# Reading the interface between a minibinder and EsaR

Our target was the transcriptional activator EsaR from Pantoea stewartii subsp. stewartii: MFSFFLENQTITDTLQTYIQRKLSPLGSPDYAYTVVSKKNPSNVLIISSYPDEWIRLYRANNFQLTDPVILTAFKRTSPFAWDENITLMSDLRFTKIFSLSKQYNIVNGFTYVLHDHMNNLALLSVIIKGNDQTALEQRLAAEQGTMQMLLIDFNEQMYRLAGTEGERAPALNQSADKTIFSSRENEVLYWASMGKTYAEIAAITGISVSTVKFHIKNVVVKLGVSNARQAIRLGVELDLIRPAASAAR

Our starting point was this 68-residue minibinder: SMEGMTEAERDAYLTARYLAELRANRPGMGGADRAADVEAFRRYLLEMRARGEDDPDKDDDDFLDDDY

The two are predicted to dock like this:
Amino acid sequence: MFSFFLENQTITDTLQTYIQRKLSPLGSPDYAYTVVSKKNPSNVLIISSYPDEWIRLYRANNFQLTDPVILTAFKRTSPFAWDENITLMSDLRFTKIFSLSKQYNIVNGFTYVLHDHMNNLALLSVIIKGNDQTALEQRLAAEQGTMQMLLIDFNEQMYRLAGTEGERAPALNQSADKTIFSSRENEVLYWASMGKTYAEIAAITGISVSTVKFHIKNVVVKLGVSNARQAIRLGVELDLIRPAASAAR
Amino acid sequence: SMEGMTEAERDAYLTARYLAELRANRPGMGGADRAADVEAFRRYLLEMRARGEDDPDKDDDDFLDDDY
């Protein structure tokens, strides 16, 4: 689904023009509309006023998996303000997204949250810059009902456009909705999250230790983290780990 | 047992064992998908050897914090 927007600039431009018009009364602040598939968080839609280079880097590095604003939004329904200290409040300190976001002056914002009917997380972030930071933040908090409805309406319009084009390209939509982990990767990660050693996981699952390690490495790479501990923590935070079939025995 | 094998013989043995596990655990997997998965396992073996892993079946101490 979301990869369709990367290939259809006319629809993306239409949505950008719409949101820019709606934000002009606030002084036309920079913004990012982001939708993350909860089923496969490597699948992300980004519609933003920020330079295309930042958006390409964001997608290329799968920053939606480690972005502290997104991780915070996964755990709540209410809007929130954030500043550069949000990276310090995360248990998962990822220096690459932090240094790149500072380079593009993405250090303060206000984010509206929608956990939608398609099992996706949708965000609207308004980037706050300059000397009027307090005034814009106060206005965004005071007008959060209007802004929340803007997010809801925009999210529905996004699905309307994607649904029409998705019917013409169903194979693309099916590929976009695959779960991030294979059944075996999920099983290995599940037992690792339960505190089992590699040897115990191998015994439980009936595969070799080298195969367990291979699956853990694949999970680590898929999540864009550095080690198995980070992969387990992120898998729990994003609700990606399902009970394994071996656990039902 | 892999004692006395060259590195190429060892990789072939481990890859064949992985394929046998994959066939036993995923019998409905398509042939192209299976071939790609087996190739990914072979690349993993080469990568771990480059990082100094001598025995991929060794039950190491818990290295949850070791970087990849």

Let's begin with the site. A target helix presented S210, T211 and the aromatic F214 alongside the positively charged K213 and K217, with R184 and R229 elsewhere on the site. The binder met this surface with two helices and a long acidic tail. Here, residues numbered up to 68 are the binder's, and all higher numbers are the target's.

Every structure and every change in binding was predicted by computation, and none was measured. Each mutant was compared with the best design up to that point, which I'll call the parent sequence.

## The tail and the helical face

We start with L64H. The leucine lay against R229, and its backbone hydrogen-bonded to those of A228 and R229. Predicted affinity was essentially unchanged, so the parent sequence stayed. The histidine only grazed R229 and the neighbouring D65 lost its salt bridge, which suggested that this attachment was dispensable.

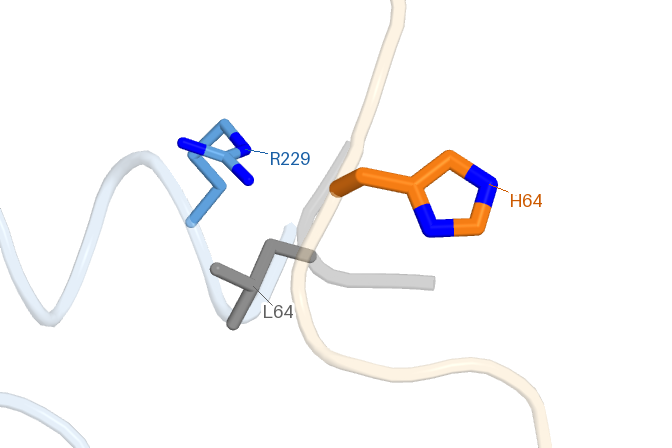
L64H near target R229, with the previous binder overlaid on the new pose; close-ups show old side chains in gray, new ones in orange and target residues in blue. Dashes in these pictures mark polar contacts in a single prediction; some don't hold up in repeat predictions, and the text doesn't count them.

Next came R17A with D65Q. R17 had hydrogen-bonded to S210, and D65 had paired with R229. Predicted affinity was higher, and this mutant became the parent sequence. Neither new residue held a steady contact, but E21 exchanged its hydrogen bonds for a salt bridge to R184, and F41 reached T211. The benefit may have been indirect, and neither substitution could be credited alone.

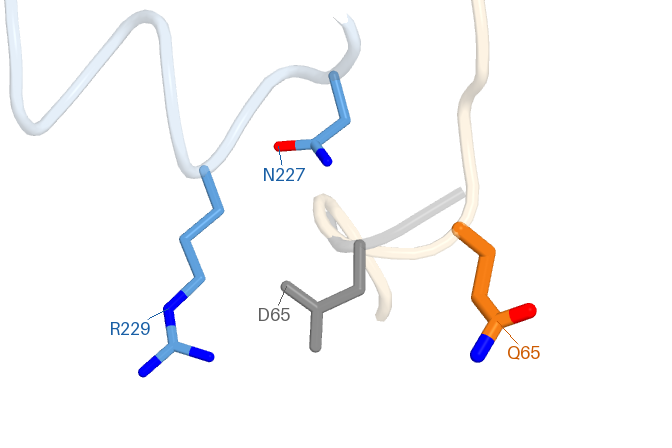
D65Q with target N227 and R229.

D37T and Y44F altered the second helix, where D37 brushed F214 and Y44 rested on K213, F214 and K217. The pair was predicted to be harmless and was not kept. Both positions retained their contacts, so the ring at 44 probably mattered more than its hydroxyl.

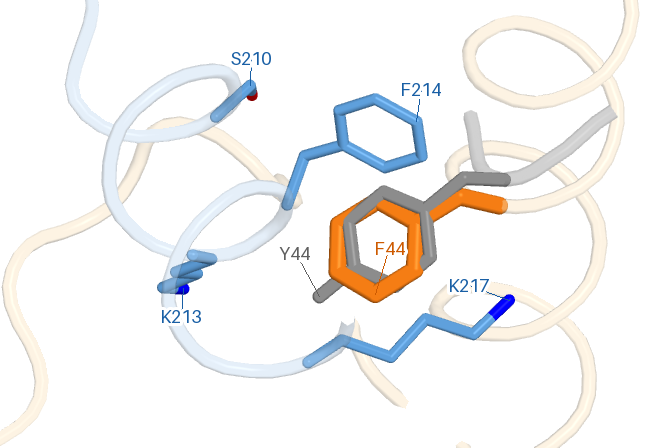
Y44F with target S210, K213, F214 and K217.

Another mutant combined Y18F, E21D, Y44F and Q65D. Both tyrosines contacted F214, E21 touched R184 and I207, and Q65 had no stable partner. Here predicted affinity was higher, and all four substitutions went forward. The phenylalanines preserved the packing, D21 kept the R184 salt bridge, and D65 regained R229. D57 also added hydrogen bonds at V209 and S210. A better-seated tail might have contributed, though no single cause was isolated.

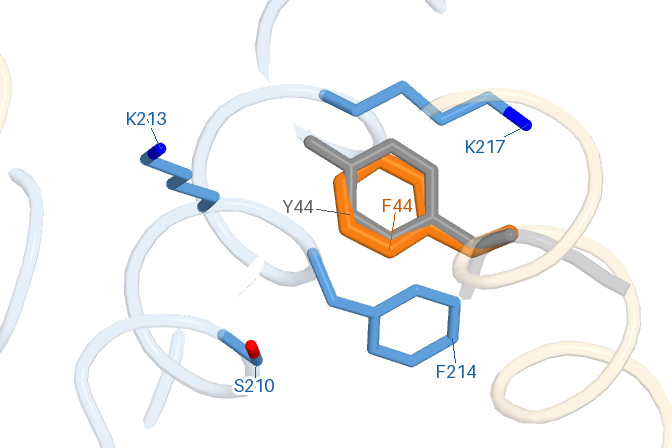
Y44F in this combination, beside target S210, K213, F214 and K217.

## The loop and the rim of the site

Now consider D21Y, N25S, F44V and D57W. D21 paired with R184, N25 skimmed it, F44 covered F214 and the nearby lysines, and D57 hydrogen-bonded to V209 and S210. Predicted affinity was far lower, and the mutant was dropped. No reliable bound arrangement emerged. Replacing two small acids with bulky rings while removing the ring at 44 plausibly disturbed several anchors at once.

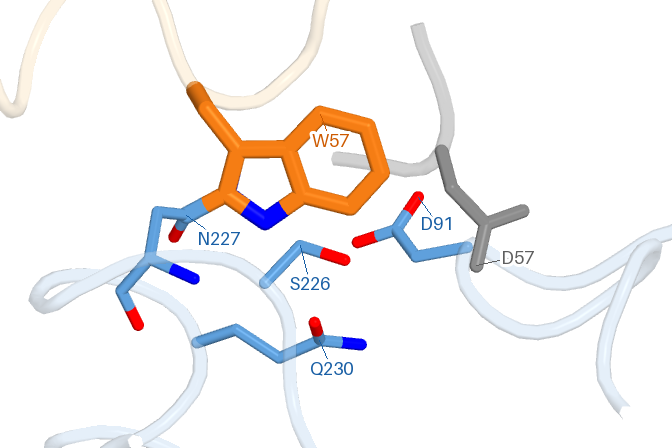
D57W with target D91, S226, N227 and Q230, the previous binder overlaid on the new pose.

D57M and L64W replaced that same aspartate and the leucine lying against A228 and R229. Predicted affinity hardly moved, leaving the parent sequence in place. M57 settled against Y198, K213 and I216, while W64 stayed on R229. Nonpolar packing may have compensated for the lost hydrogen bonds.

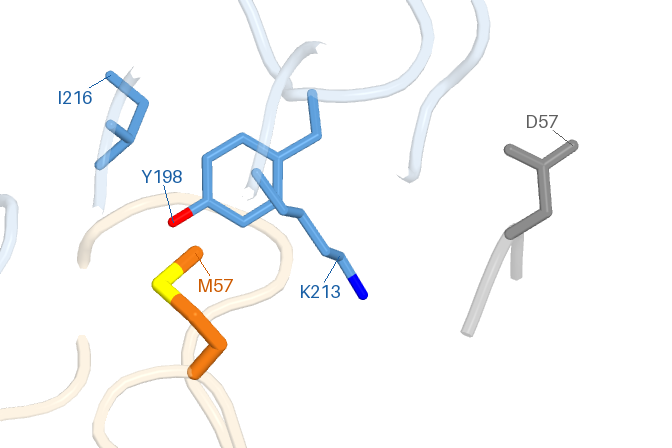
D57M with target Y198, K213 and I216, the previous binder overlaid.

In L14E with L64Q, the outgoing leucines touched S210 and the A228–R229 segment, respectively. These substitutions were predicted to be harmless but were not retained. E14 hydrogen-bonded to S208, and Q64 kept a backbone bond to R229. Apparently neither position required a hydrophobic side chain.

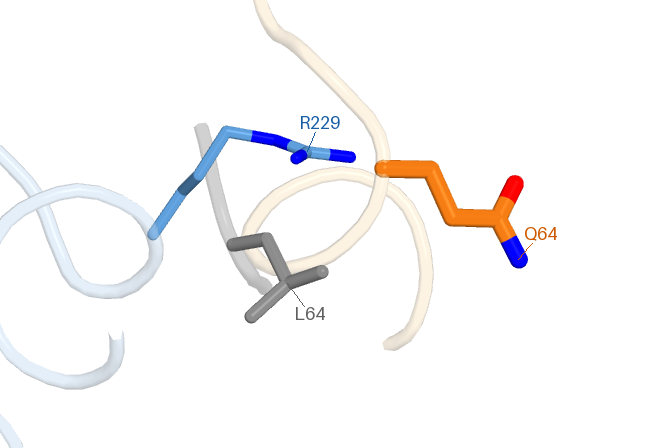
L64Q with target R229, the previous binder overlaid.

L19A, R26Y, A40S and Y68F arrived together. L19 had no lasting target contact, R26 grazed S182, A40 sat on F214, and Y68 touched K217, V220 and S226 while hydrogen-bonding to Y198. The set was predicted to be harmful and was discarded. Y26 gained hydrogen bonds from S182 through R184, but F68 lost the Y198 bond, D21 left I207, and D57 lost its bond to V209. The contacts did not single out a culprit.

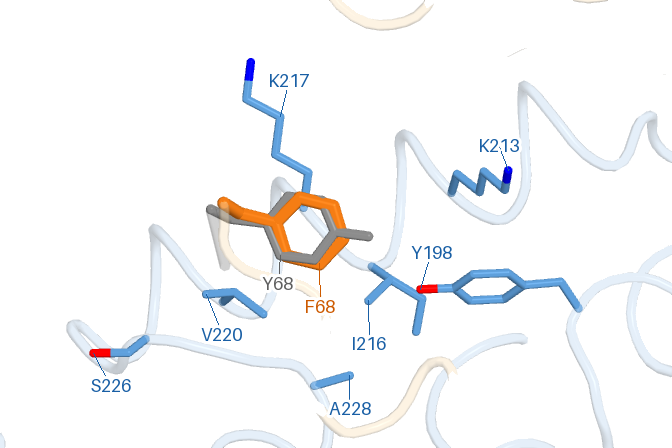
Y68F with target Y198, K213, I216, K217, V220, S226 and A228.

What about R26H with E47D? R26 was only just in reach of S182, whereas E47 formed a salt bridge with K217. Predicted affinity stayed level, and the parent sequence stood. H26 engaged S183 and R184, while the shorter acid lost K217. Either that bridge contributed little or the histidine made up for it.

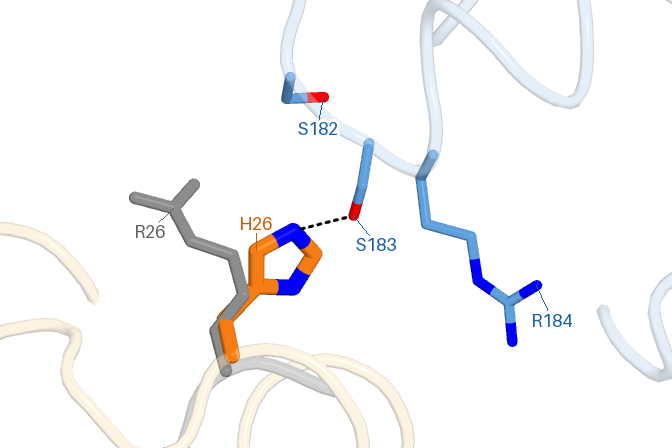
R26H with target S182, S183 and R184.

L45T and D57L changed a leucine that brushed S210 and the aspartate bonded to V209 and S210. This pair was predicted to be harmless and was not adopted. The pose shifted, T45 made no steady contact, and L57 met I216, K217 and V220. As with methionine, a hydrophobic residue seemed to find compensation elsewhere.

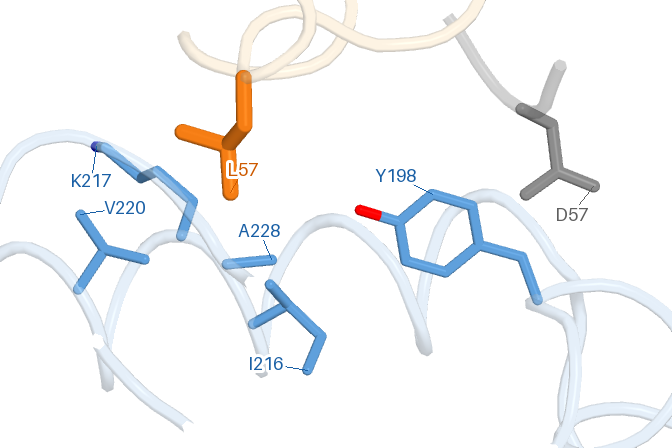
D57L with target Y198, I216, K217, V220 and A228, the previous binder overlaid.

Then came A17R with D57E. A17 had no regular partner, and D57 held the backbone of V209 and S210. The combination was predicted to be helpful and became the parent sequence. E57 kept those bonds, both new residues packed against S208, and D59 gained hydrogen bonds to T197 and Y198. Carboxylates suit exposed backbone NH groups, and the longer one may have let the loop settle more comfortably, although its effect was not separated from the arginine's.

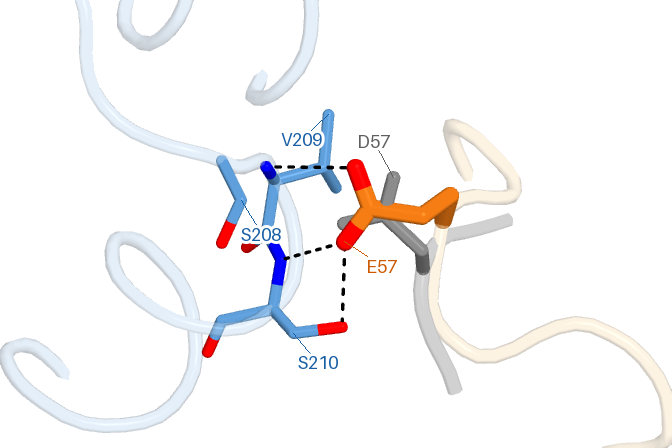
D57E with target S208, V209 and S210.

## The tip of the tail

A40S and Y68F were now tested as a pair. A40 touched F214, while Y68 lay on K217 and V220 with a backbone bond to S226. Predicted affinity was about the same, and neither was carried forward. Those contacts survived and F68 added I216. Serine was presumably small enough to fit beside F214.

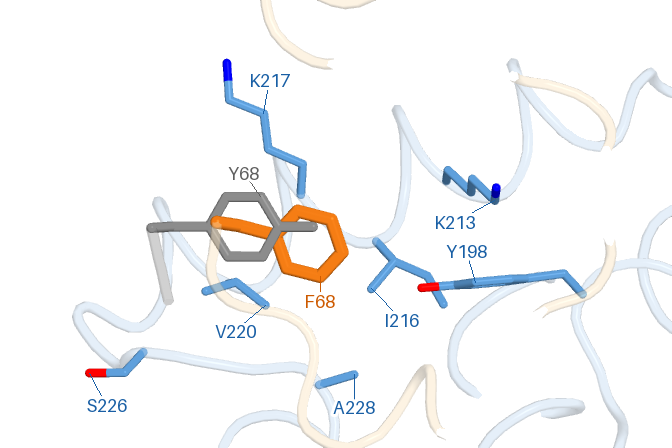
Y68F among target Y198, K213, I216, K217, V220, S226 and A228.

D65E, on its own, lengthened the acid that paired with R229. Predicted affinity was slightly higher, making this the parent sequence. Yet E65 lost the salt bridge and merely skirted S226 and N227, while L64 and Y68 lost backbone bonds. The contacts did not explain the small gain.

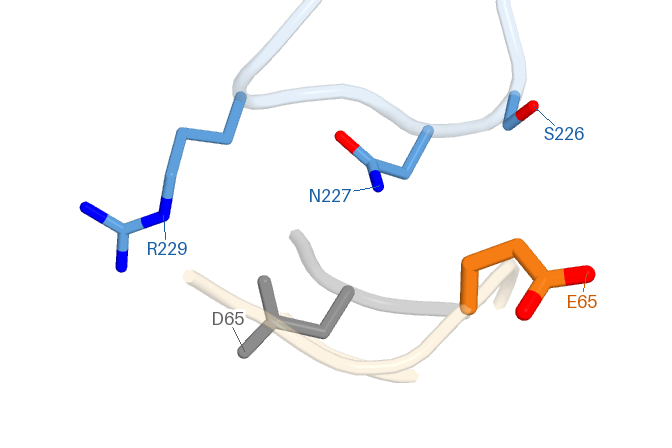
D65E with target S226, N227 and R229.

D37T and D66M removed two acids, the first lightly touching F214 and the second without a steady contact. They were predicted to be harmless, and the parent sequence remained. T37 still brushed F214, and M66 only grazed S226 through A228, consistent with both positions being peripheral.

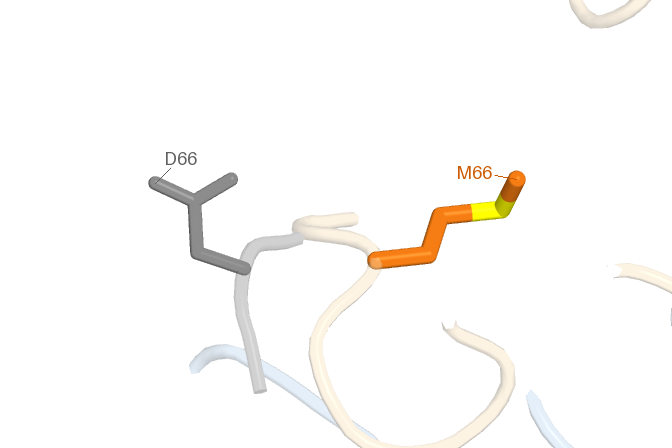
D66M with the previous binder overlaid and no target residue close enough to draw.

Y68F then appeared alone, in a parent sequence whose tyrosine made just a glancing contact with target R93. Predicted affinity was lower, so tyrosine stayed. F68 packed against N227, and F63 lost Y198. Since the same substitution had been tolerated alongside A40S, its cost probably depended on the surrounding sequence and the arrangement of the tail.

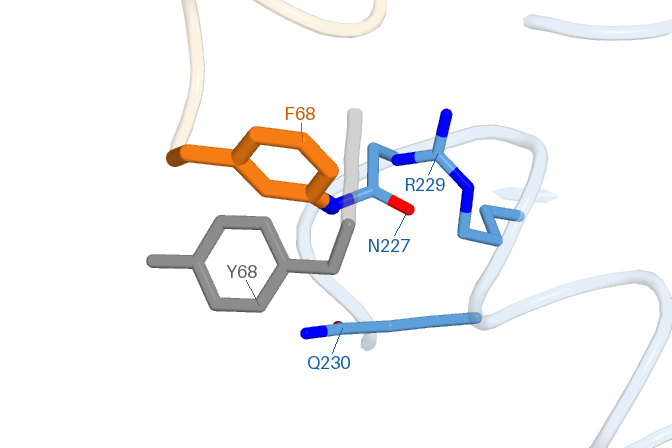
Y68F with target N227, R229 and Q230, the previous binder overlaid.

## Along the helices and through the tail

N25T, G30S, D37T and E65D formed the next mutant. G30 had no stable contact, while N25 grazed R184, D37 grazed F214, and E65 skimmed S226 and N227. There was no appreciable change in predicted affinity, and the set was not kept. T25 leaned on R184 and D65 recovered R229, again suggesting that this salt bridge brought little net benefit.

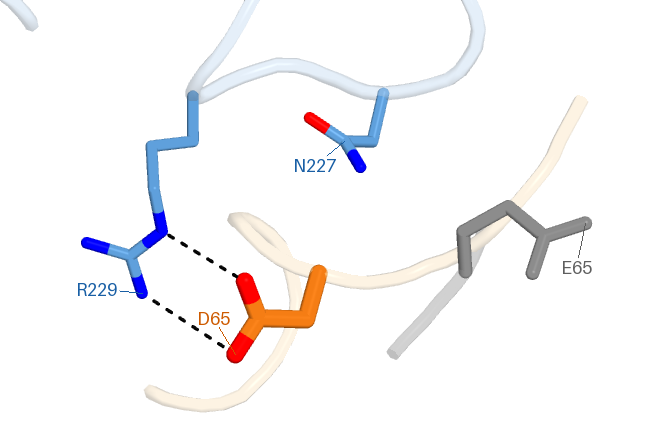
E65D with target N227 and R229, the previous binder overlaid.

F63Y and E65S replaced a ring resting on Y198 and K213 and the glutamate near S226 and N227. The pair was predicted to be slightly harmful and was set aside. Y63 kept Y198, left K213, and reached T197, A228 and the K196 backbone, while S65 scarcely met R229. Either the relocated ring or the lost negative charge could have been responsible.

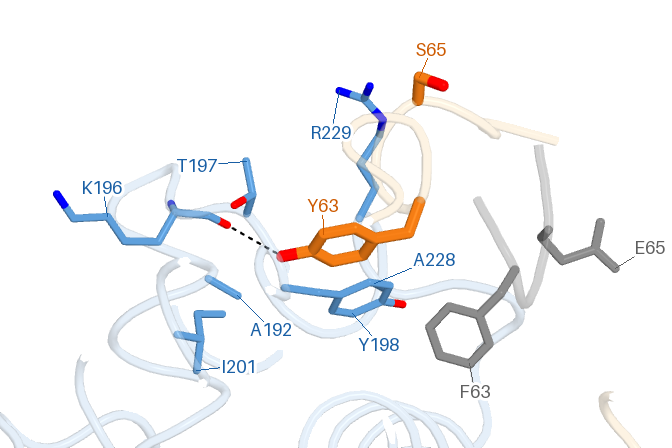
F63Y and E65S with target K196, T197, Y198, A228, R229 and neighbours, the previous binder overlaid.

Take F41L, P56S, E57Q and D61V. F41 covered S210, T211 and F214, and the P56 backbone bonded to S210 and K213. E57 held V209 and S210, and D61 brushed T197 and Y198. This mutant was predicted to be very harmful and was rejected. It could not be placed on the target with confidence, so any explanation is tentative: it had lost a central ring, a loop-stiffening proline and two acids facing a basic surface.

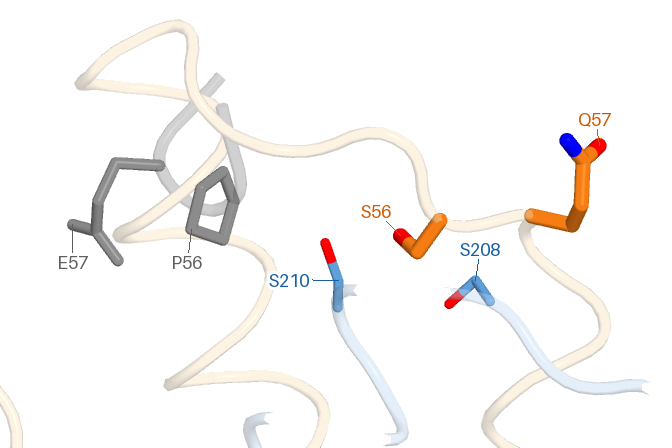
E57Q and P56S with target S208 and S210, the previous binder overlaid.

## The interface as a whole

The best design overall was the parent sequence established by D65E: SMEGMTEAERDAYLTARFLADLRANRPGMGGADRAADVEAFRRFLLEMRARGEDDPEKDDDDFLEDDY

It differed from the start by Y18F, E21D, Y44F, D57E and D65E. Its predicted affinity was far higher, and its interface was modelled with confidence.

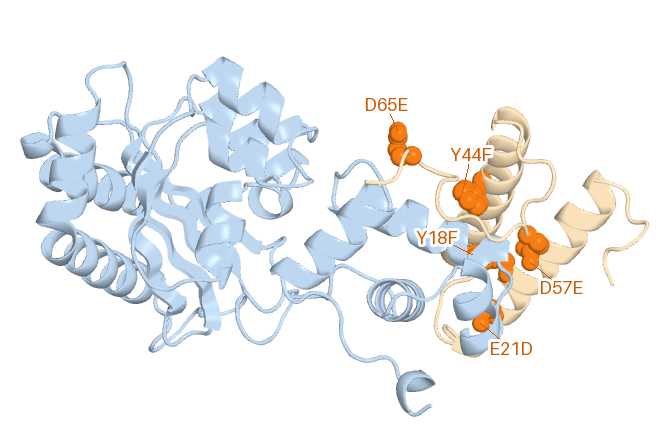
The whole final complex, with the target pale blue, the binder pale orange and side chains that differ from the start as orange spheres.

So what did this target want? The predictions favored aromatic rings at binder positions 18, 41 and 44 around target F214, with phenylalanine sufficient at each and a small residue at 40. Beside that cluster, they favored an acid at 21 facing R184. At 57 they preferred glutamate against the V209–S210 backbone, in company with arginine at 17, although methionine and leucine were tolerated in place of aspartate.

In the favored tail, the P56 and K58 backbones held K213, D59 bonded from T197 through A199, and F63 lay on Y198. Position 64 was permissive, glutamate had a slight edge at 65 without bridging to R229, and tyrosine was the safer choice at 68. Above all, the predictions argued against combinations that shrank a central ring while stripping acids from the interface.